Student: The target is a bacterial acyl carrier protein: MNRDQIRSKIAELLGDITDNDDLALTDETTADDVDGWDSVNHVKLIVALESALKIRFDSDEITAPDNVGALVDLIAEKLPSA

The starting nanobody, numbered sequentially along its chain: QVQLVESGGGLVQAGGSLRLSCAASGITLSDNALAWYRQDPGKQRALVARIEKAGTLYYDDSVKGRFTISRDNAKNTVHLQMNSLKPEDTAVYYCNAHASIISPHYWGQGTQVTVSS

Modelled complex:
Amino acid sequence: MNRDQIRSKIAELLGDITDNDDLALTDETTADDVDGWDSVNHVKLIVALESALKIRFDSDEITAPDNVGALVDLIAEKLPSA
Amino acid sequence: QVQLVESGGGLVQAGGSLRLSCAASGITLSDNALAWYRQDPGKQRALVARIEKAGTLYYDDSVKGRFTISRDNAKNTVHLQMNSLKPEDTAVYYCNAHASIISPHYWGQGTQVTVSS
């Protein structure tokens, strides 16, 4: 998966969690930009990503990213190259 | 109380330089991602530059090579060095801090930058 595909997966799962069908995310997006993206729903997003992509986040990684772009990069590090 | 205070704005001729500063109290800037935003009349604030907690830099394409964001952890400040200024850089510039992807953003009151031809 490339960075655009990873960002689209985040938007899909977060949209489902926050009940928003057409989230548009950029690398600069944070929870402040998305209604319903609070700490509880962030944990739900992390669990959904782990399940959908077959990856695992360490506890310190859950809050380490500053924005969507940093989260995309963290996911890319955990995914195998094609 | 968290407070961000911008300074260093003003009127400058095209091709000139300004250095914006943002002093923080009530938070430790080394624990935050820091950014400068600009706001044009009637528009939403737009990201100009950011420095992440780990040091990764982002610049909007319109300012790459001309602007430099930096932080001074000892003084608890963040700066925007603005070189080769153009009239289109005219805007109110805001300092911004946040601790993580899910943390609230803190904003300053803004400083006006006006670039004349």

Tutor: Every structure here is computed, and every verdict on binding is a prediction from a modeled interface, not a measurement.

Student: What happens if the nanobody takes Ser30 to Arg, Glu52 to Arg, Thr56 to Val and His98 to Leu?

Tutor: This design is expected to enhance affinity and becomes the reference. In CDR2, Glu52 hydrogen bonds to target Asn67 but sits near the like-charged Asp66. Arg52 instead lies against target Asp66 and Ala70, hydrogen bonds to the Gly69 backbone and forms a salt bridge with Asp73. In CDR3, Leu98 keeps histidine's contact with target Thr30 but loses Asp66, and the binder's Lys53 loses its salt bridge to Asp66. Positions 30 and 56 make no lasting contact. Reversing the charge beside an acidic patch plausibly helps, though no mutation is isolated.

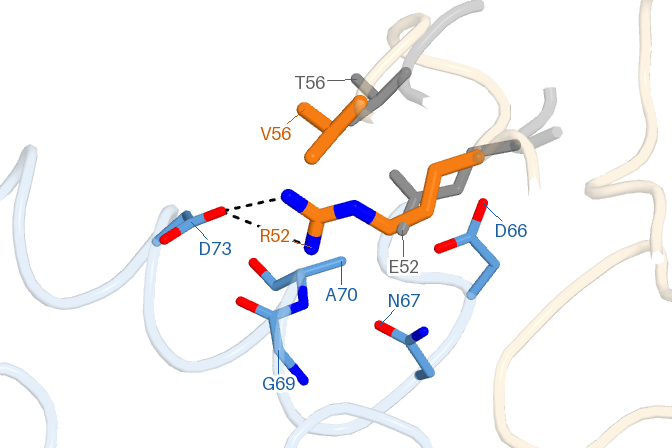
Glu52 to Arg and Thr56 to Val with target Asp66, Asn67 and Asp73, showing old side chains in gray, new ones in orange and target residues in blue. In every panel, a dashed line is a polar contact in that particular model; the text counts only contacts that most of the models share.

Student: What about Arg52 to Gln, Ile101 to Tyr, Ile102 to Gln and His105 to Arg?

Tutor: They are predicted to diminish binding sharply, and no reliable complex emerges. In the reference, CDR3's Ile101 makes backbone hydrogen bonds with target Ala31 and Pro65 while nestling against Trp37 and Val68. Ile102 touches target Ala31, Ser39 and His42, and His105 hydrogen bonds to Thr30. All three change along with Arg52, so the cause is unresolved.

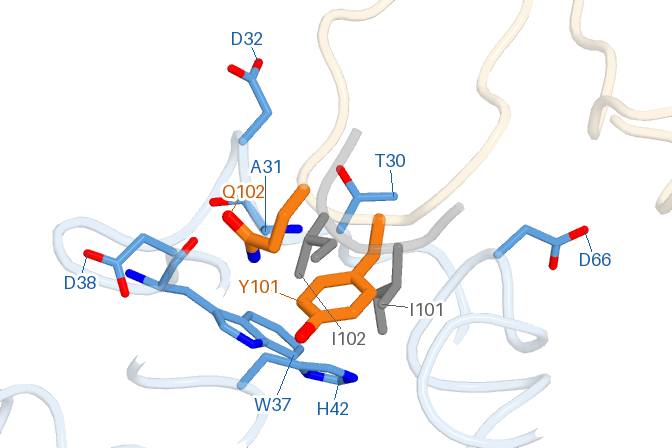
Ile101 to Tyr and Ile102 to Gln, laid onto the earlier pose, with target Ala31, Trp37 and His42.

Student: And Ser100 to Lys alone?

Tutor: The calculation strongly disfavors it. Ser100 in CDR3 rests against target Thr63. Lysine leaves the placement uncertain, so there are no dependable new contacts to explain why.

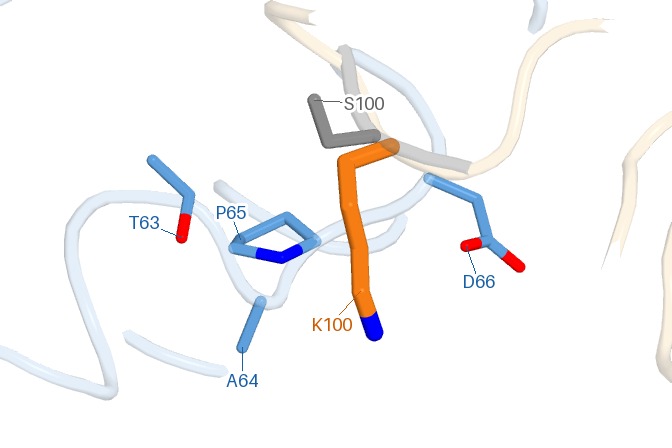
Ser100 to Lys with target Thr63, Pro65 and Asp66.

Student: How do Ala33 to Tyr, Ile101 to Gln, Ile102 to Ser and His105 to Asn fare?

Tutor: They are far inferior by the score, with no trustworthy binding mode. Two hydrophobic CDR3 side chains turn polar, while CDR1's small Ala33, which touches target Asp66, becomes bulky. Lost packing or crowding could be responsible.

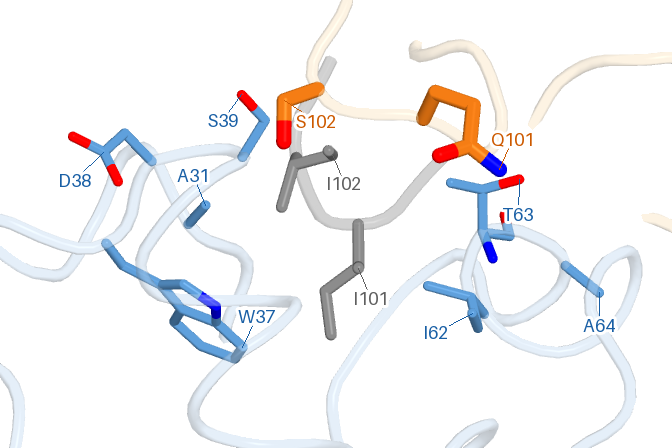
Ile101 to Gln and Ile102 to Ser, overlaid on the earlier pose, with target Ala31, Trp37 and Ser39.

Student: Suppose we combine Arg50 to Ser with Ile102 to Val.

Tutor: That is predicted to boost binding greatly, making it the new reference. Ser50 in CDR2 gives up arginine's salt bridge with target Glu28. Val102 still touches target Ala31 and His42, and trades Ser39 for Trp37. Meanwhile Arg52 gains contact with target Asn67, and Ile101 with His42. Smaller side chains may let the loops settle more snugly, but the two mutations cannot be credited separately.

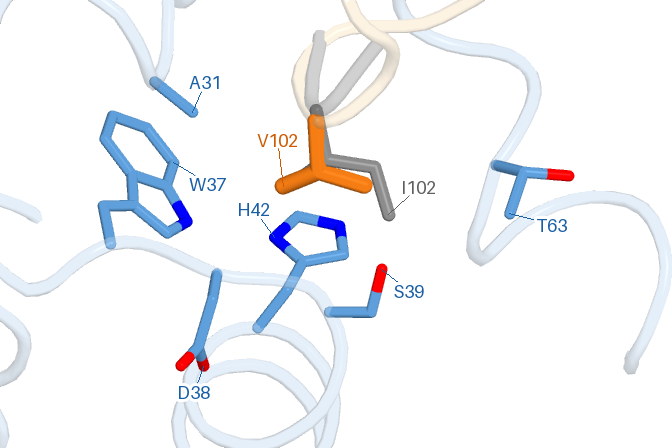
Ile102 to Val with target Ala31, Trp37, Ser39 and His42.

Student: What does Tyr58 to Arg do?

Tutor: It is expected to reduce affinity substantially. Tyr58 in CDR2 lies against target Glu28. Arginine forms salt bridges with both Asp27 and Glu28 on the target, but Arg52 loses its contact with Asn67. The ring's packing seems worth more than the new charge pairs.

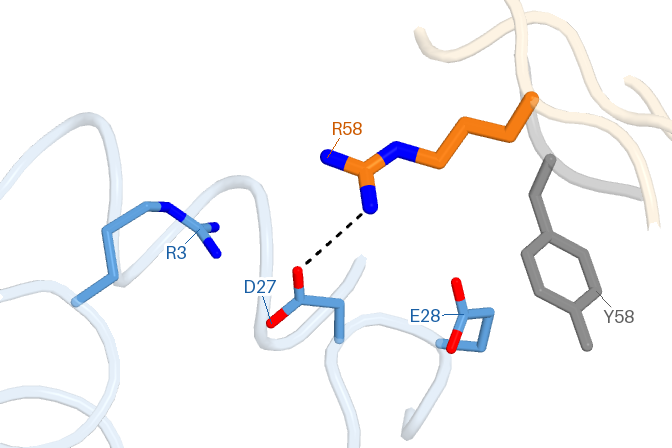
Tyr58 to Arg with target Asp27 and Glu28.

Student: Take Arg52 to Asn, Ser100 to Thr, Ile101 to Thr and Val102 to His.

Tutor: This design is heavily disfavored by the calculation and has no convincing placement. Asparagine cannot reproduce the salt bridge to target Asp73, and the CDR3 residues beside target Trp37 become more polar. Either could contribute.

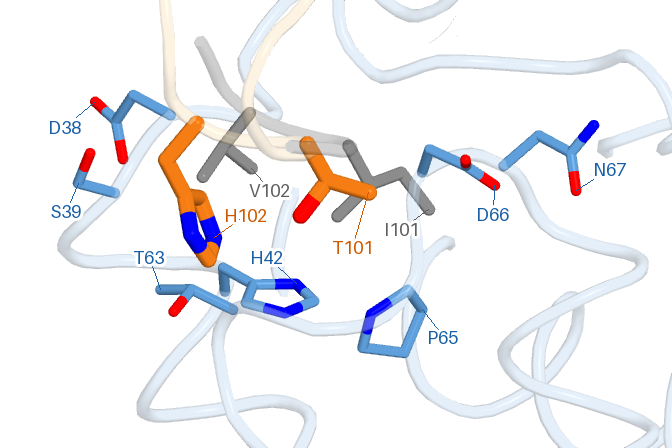
Ile101 to Thr and Val102 to His, set on the earlier pose, with target Ser39, His42 and Pro65.

Student: How about Tyr58 to Asn, Leu98 to Trp, Ser100 to Gly and His105 to Tyr?

Tutor: The set is predicted to be highly deleterious, and the complex is uncertain. It removes the ring against target Glu28 and the side chain against Thr63, and enlarges both residues that meet target Thr30. Their individual effects are unknown.

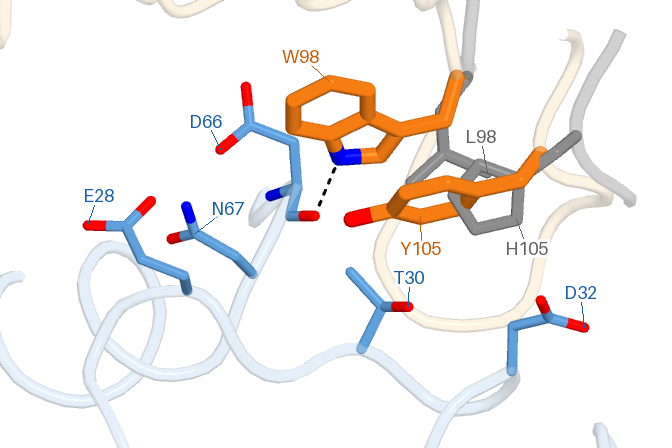
His105 to Tyr and Leu98 to Trp with target Glu28, Thr30 and Asp32.

Student: What comes of Ser103 to Gly?

Tutor: It is predicted to be beneficial and joins the reference. Neither residue at this CDR3 position makes steady contact with the target, but nearby Ser100 gains a hydrogen bond to the backbone of target Thr63. Glycine permits backbone angles that other residues resist, so it may help the loop adjust.

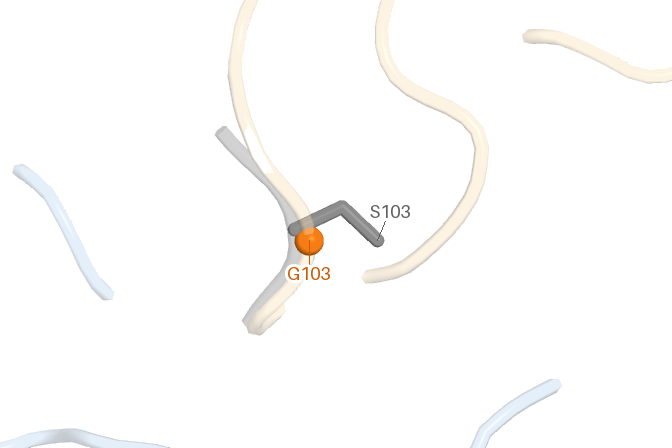
Ser103 to Gly, with no target residue near enough to draw.

Student: And Ile101 to Thr by itself?

Tutor: Binding is predicted to diminish markedly. Threonine keeps the backbone hydrogen bonds with target Ala31 and Pro65, adds bonds to the Pro65 and Asn67 backbone, and touches Thr30. However, it loses isoleucine's packing with target His42, Asp66 and Val68, and Val102 loses a contact it has in the reference with target Ser39. Extra hydrogen bonds apparently cannot replace hydrophobic filling here.

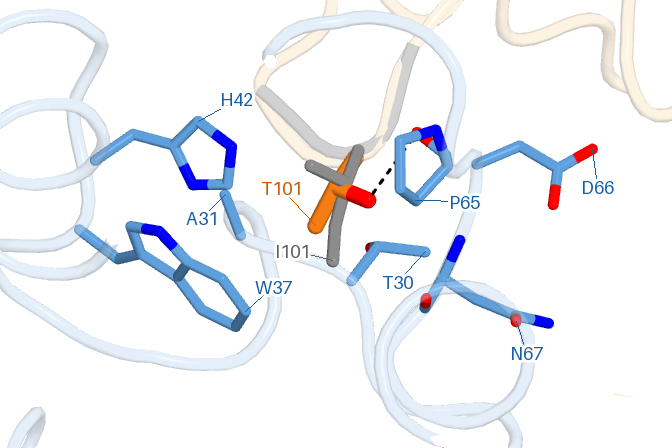
Ile101 to Thr with target Ala31, Trp37, His42, Pro65 and Asn67.

Student: Consider Ala33 to Val, Arg52 to Ile, Ser100 to Asp and Ile101 to Ala.

Tutor: By the score this is much inferior, and no reliable arrangement appears. It removes the charge pairing with target Asp73, trims the side chain against Trp37 and Val68, and adds a negative charge facing an acidic target. Any of these might matter.

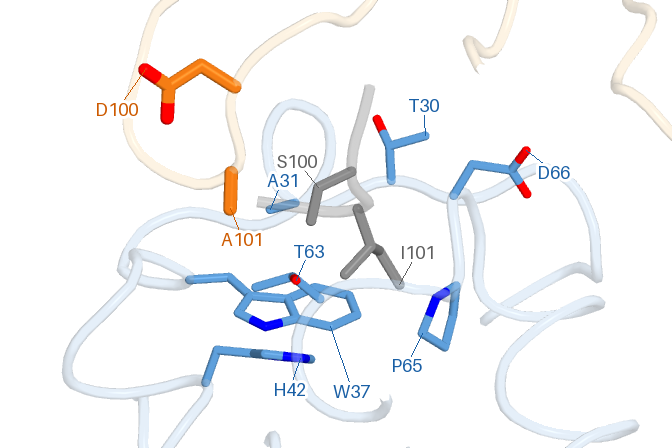
Ile101 to Ala and Ser100 to Asp, laid onto the earlier pose, with target Trp37, Thr63 and Asp66.

Student: What if Val102 goes to Trp?

Tutor: A large reduction in affinity is expected. In the reference, valine fits among target Ala31, Trp37, Asp38, Ser39 and His42. Tryptophan yields no credible complex, probably because its double ring is too large for that space.

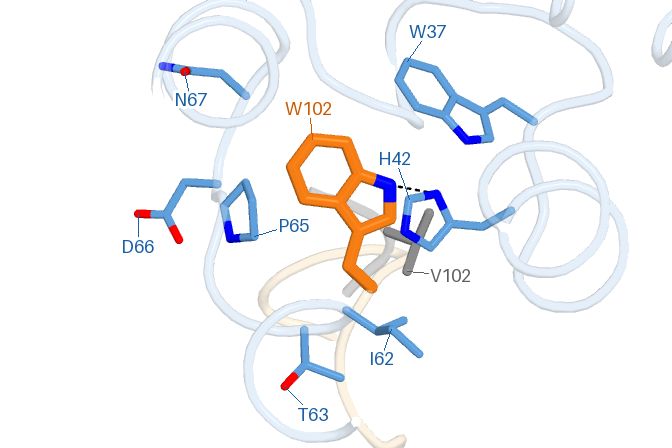
Val102 to Trp with target Trp37, His42 and Thr63.

Student: What about Tyr58 to Gln, Leu98 to Pro, Ile101 to Val and Val102 to Leu?

Tutor: The calculation disfavors them by a wide margin and cannot place the binder with confidence. The changes at 101 and 102, beside target Trp37, look conservative, but they come with a proline that could distort CDR3 and loss of the ring against target Glu28. They cannot be judged individually.

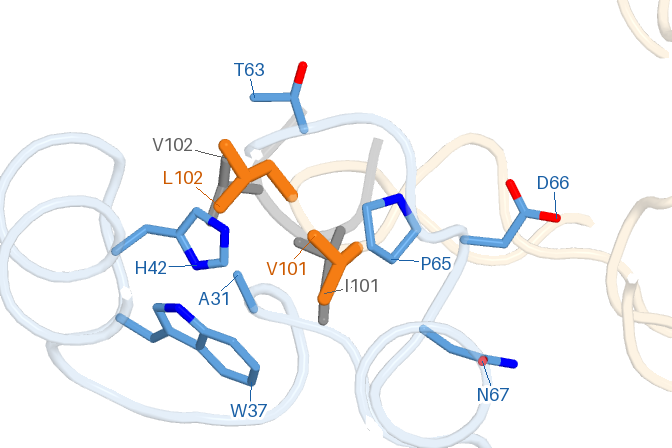
Ile101 to Val and Val102 to Leu with target Ala31, Trp37 and His42.

Student: How does Ser100 to Tyr compare?

Tutor: It is predicted to be roughly neutral, so the reference keeps serine. Tyrosine still touches target Thr63 but lacks the hydrogen bond to its backbone. Evidently a large residue can fit, and that bond is not indispensable.

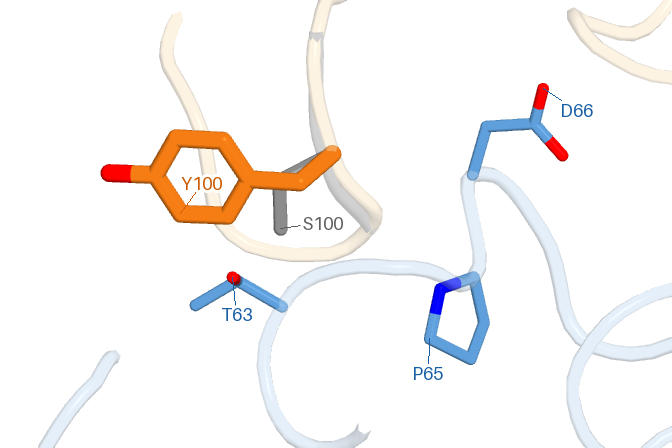
Ser100 to Tyr with target Thr63, Pro65 and Asp66.

Student: And Arg52 to Glu, Lys53 to Arg, Ala99 to Pro and Ile101 to Glu?

Tutor: These are predicted to be severely deleterious, leaving no dependable complex. Two glutamates replace residues that touch target Asp66, so repulsion is plausible. Yet Lys53 hydrogen bonds with target Ala64 and Asp66 in the reference, and proline constrains CDR3 where Ala99 only grazes target Thr63, so those mutations may also count.

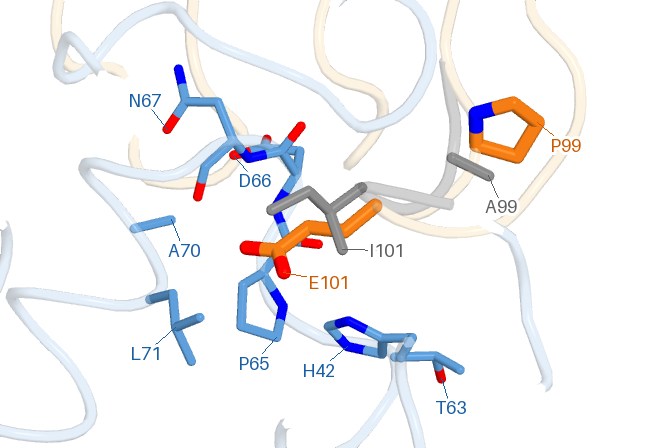
Ile101 to Glu and Ala99 to Pro, overlaid on the earlier pose, with target His42, Thr63 and Asp66.

Student: What happens with Ser100 to Leu?

Tutor: It is expected to reduce affinity considerably. Leucine touches target Thr63 without serine's hydrogen bond, and Ile101 loses contact with target Val68. Since tyrosine is tolerated, neither size nor the missing bond is a sufficient explanation. Leucine may unsettle its neighbor.

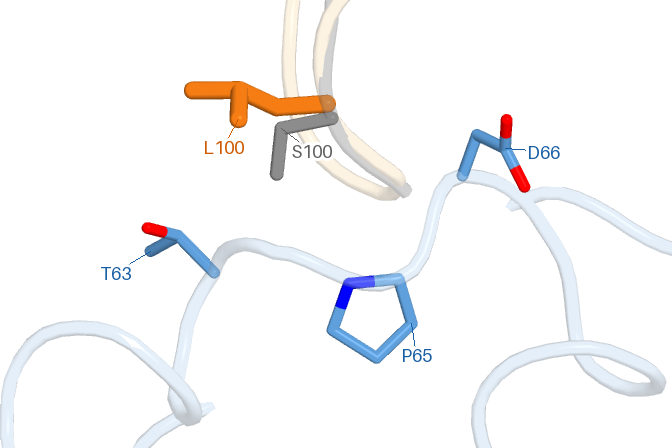
Ser100 to Leu with target Thr63, Pro65 and Asp66.

Student: And Tyr58 to Glu?

Tutor: It is far inferior by the score, with no well-defined placement. The ring against target Glu28 is gone, and a like charge there probably adds repulsion.

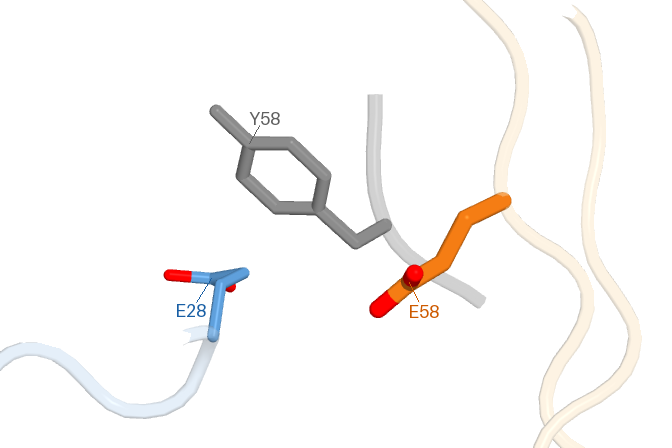
Tyr58 to Glu with target Glu28.

Student: What about Tyr58 to Lys?

Tutor: It is predicted to diminish binding steeply. Lysine only brushes target Glu28. Lys53 gains a hydrogen bond to the target's Thr63 backbone, but Ser100 loses its own, framework Leu47 leaves target Glu28, and Arg52 leaves Asn67. Since both charge signs fare poorly, tyrosine's ring probably helps seat the binder.

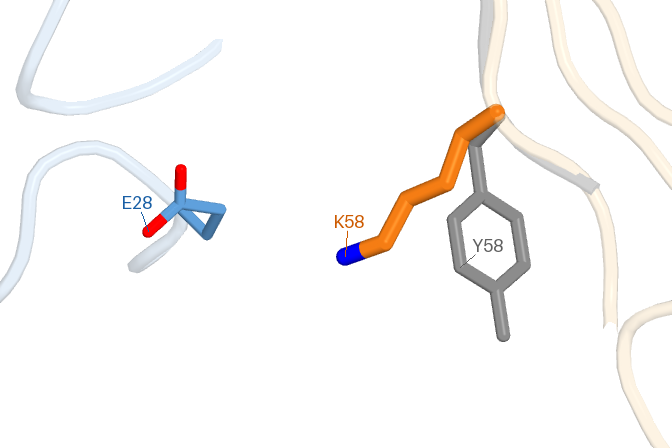
Tyr58 to Lys with target Glu28, the old binder laid onto the new pose.

Student: Which design is best overall?

Tutor: The reference carrying Ser30 to Arg, Arg50 to Ser, Glu52 to Arg, Thr56 to Val, His98 to Leu, Ile102 to Val and Ser103 to Gly. It is far superior to the start by the score, and its interface is modeled with confidence.

Its sequence is: QVQLVESGGGLVQAGGSLRLSCAASGITLRDNALAWYRQDPGKQRALVASIRKAGVLYYDDSVKGRFTISRDNAKNTVHLQMNSLKPEDTAVYYCNALASIVGPHYWGQGTQVTVSS

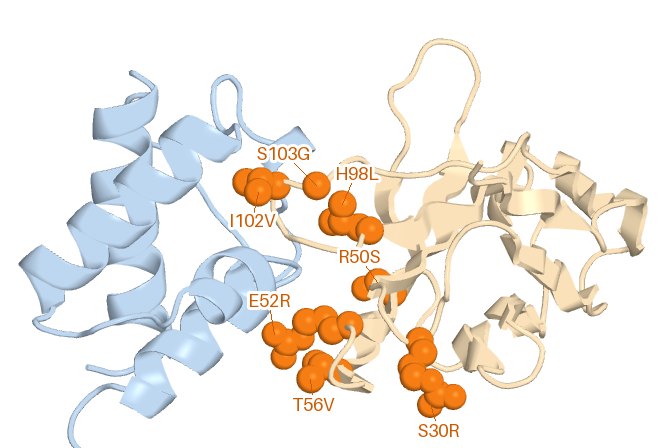
The final complex, with the target pale blue, the binder pale orange and side chains that differ from the start as orange spheres.

Student: So what does this target want from a binder?

Tutor: The predictions favor hydrophobic Ile101 and compact Val102 against the target's Ala31, Trp37 and His42, with flexible Gly103 following and serine or tyrosine at 100 beside target Thr63. They favor aromatic Tyr58 against target Glu28. The best design also has positive Arg52 reaching target Asp73, Ala33 and Lys53 at Asp66, and Leu98 and His105 at Thr30, though none of these is tested alone.

They argue against charged residues at 58, lysine or leucine at 100, polar threonine at 101 and bulky tryptophan at 102. Although the target is acidic, the predictions do not favor adding salt bridges or hydrogen bonds at the expense of close packing.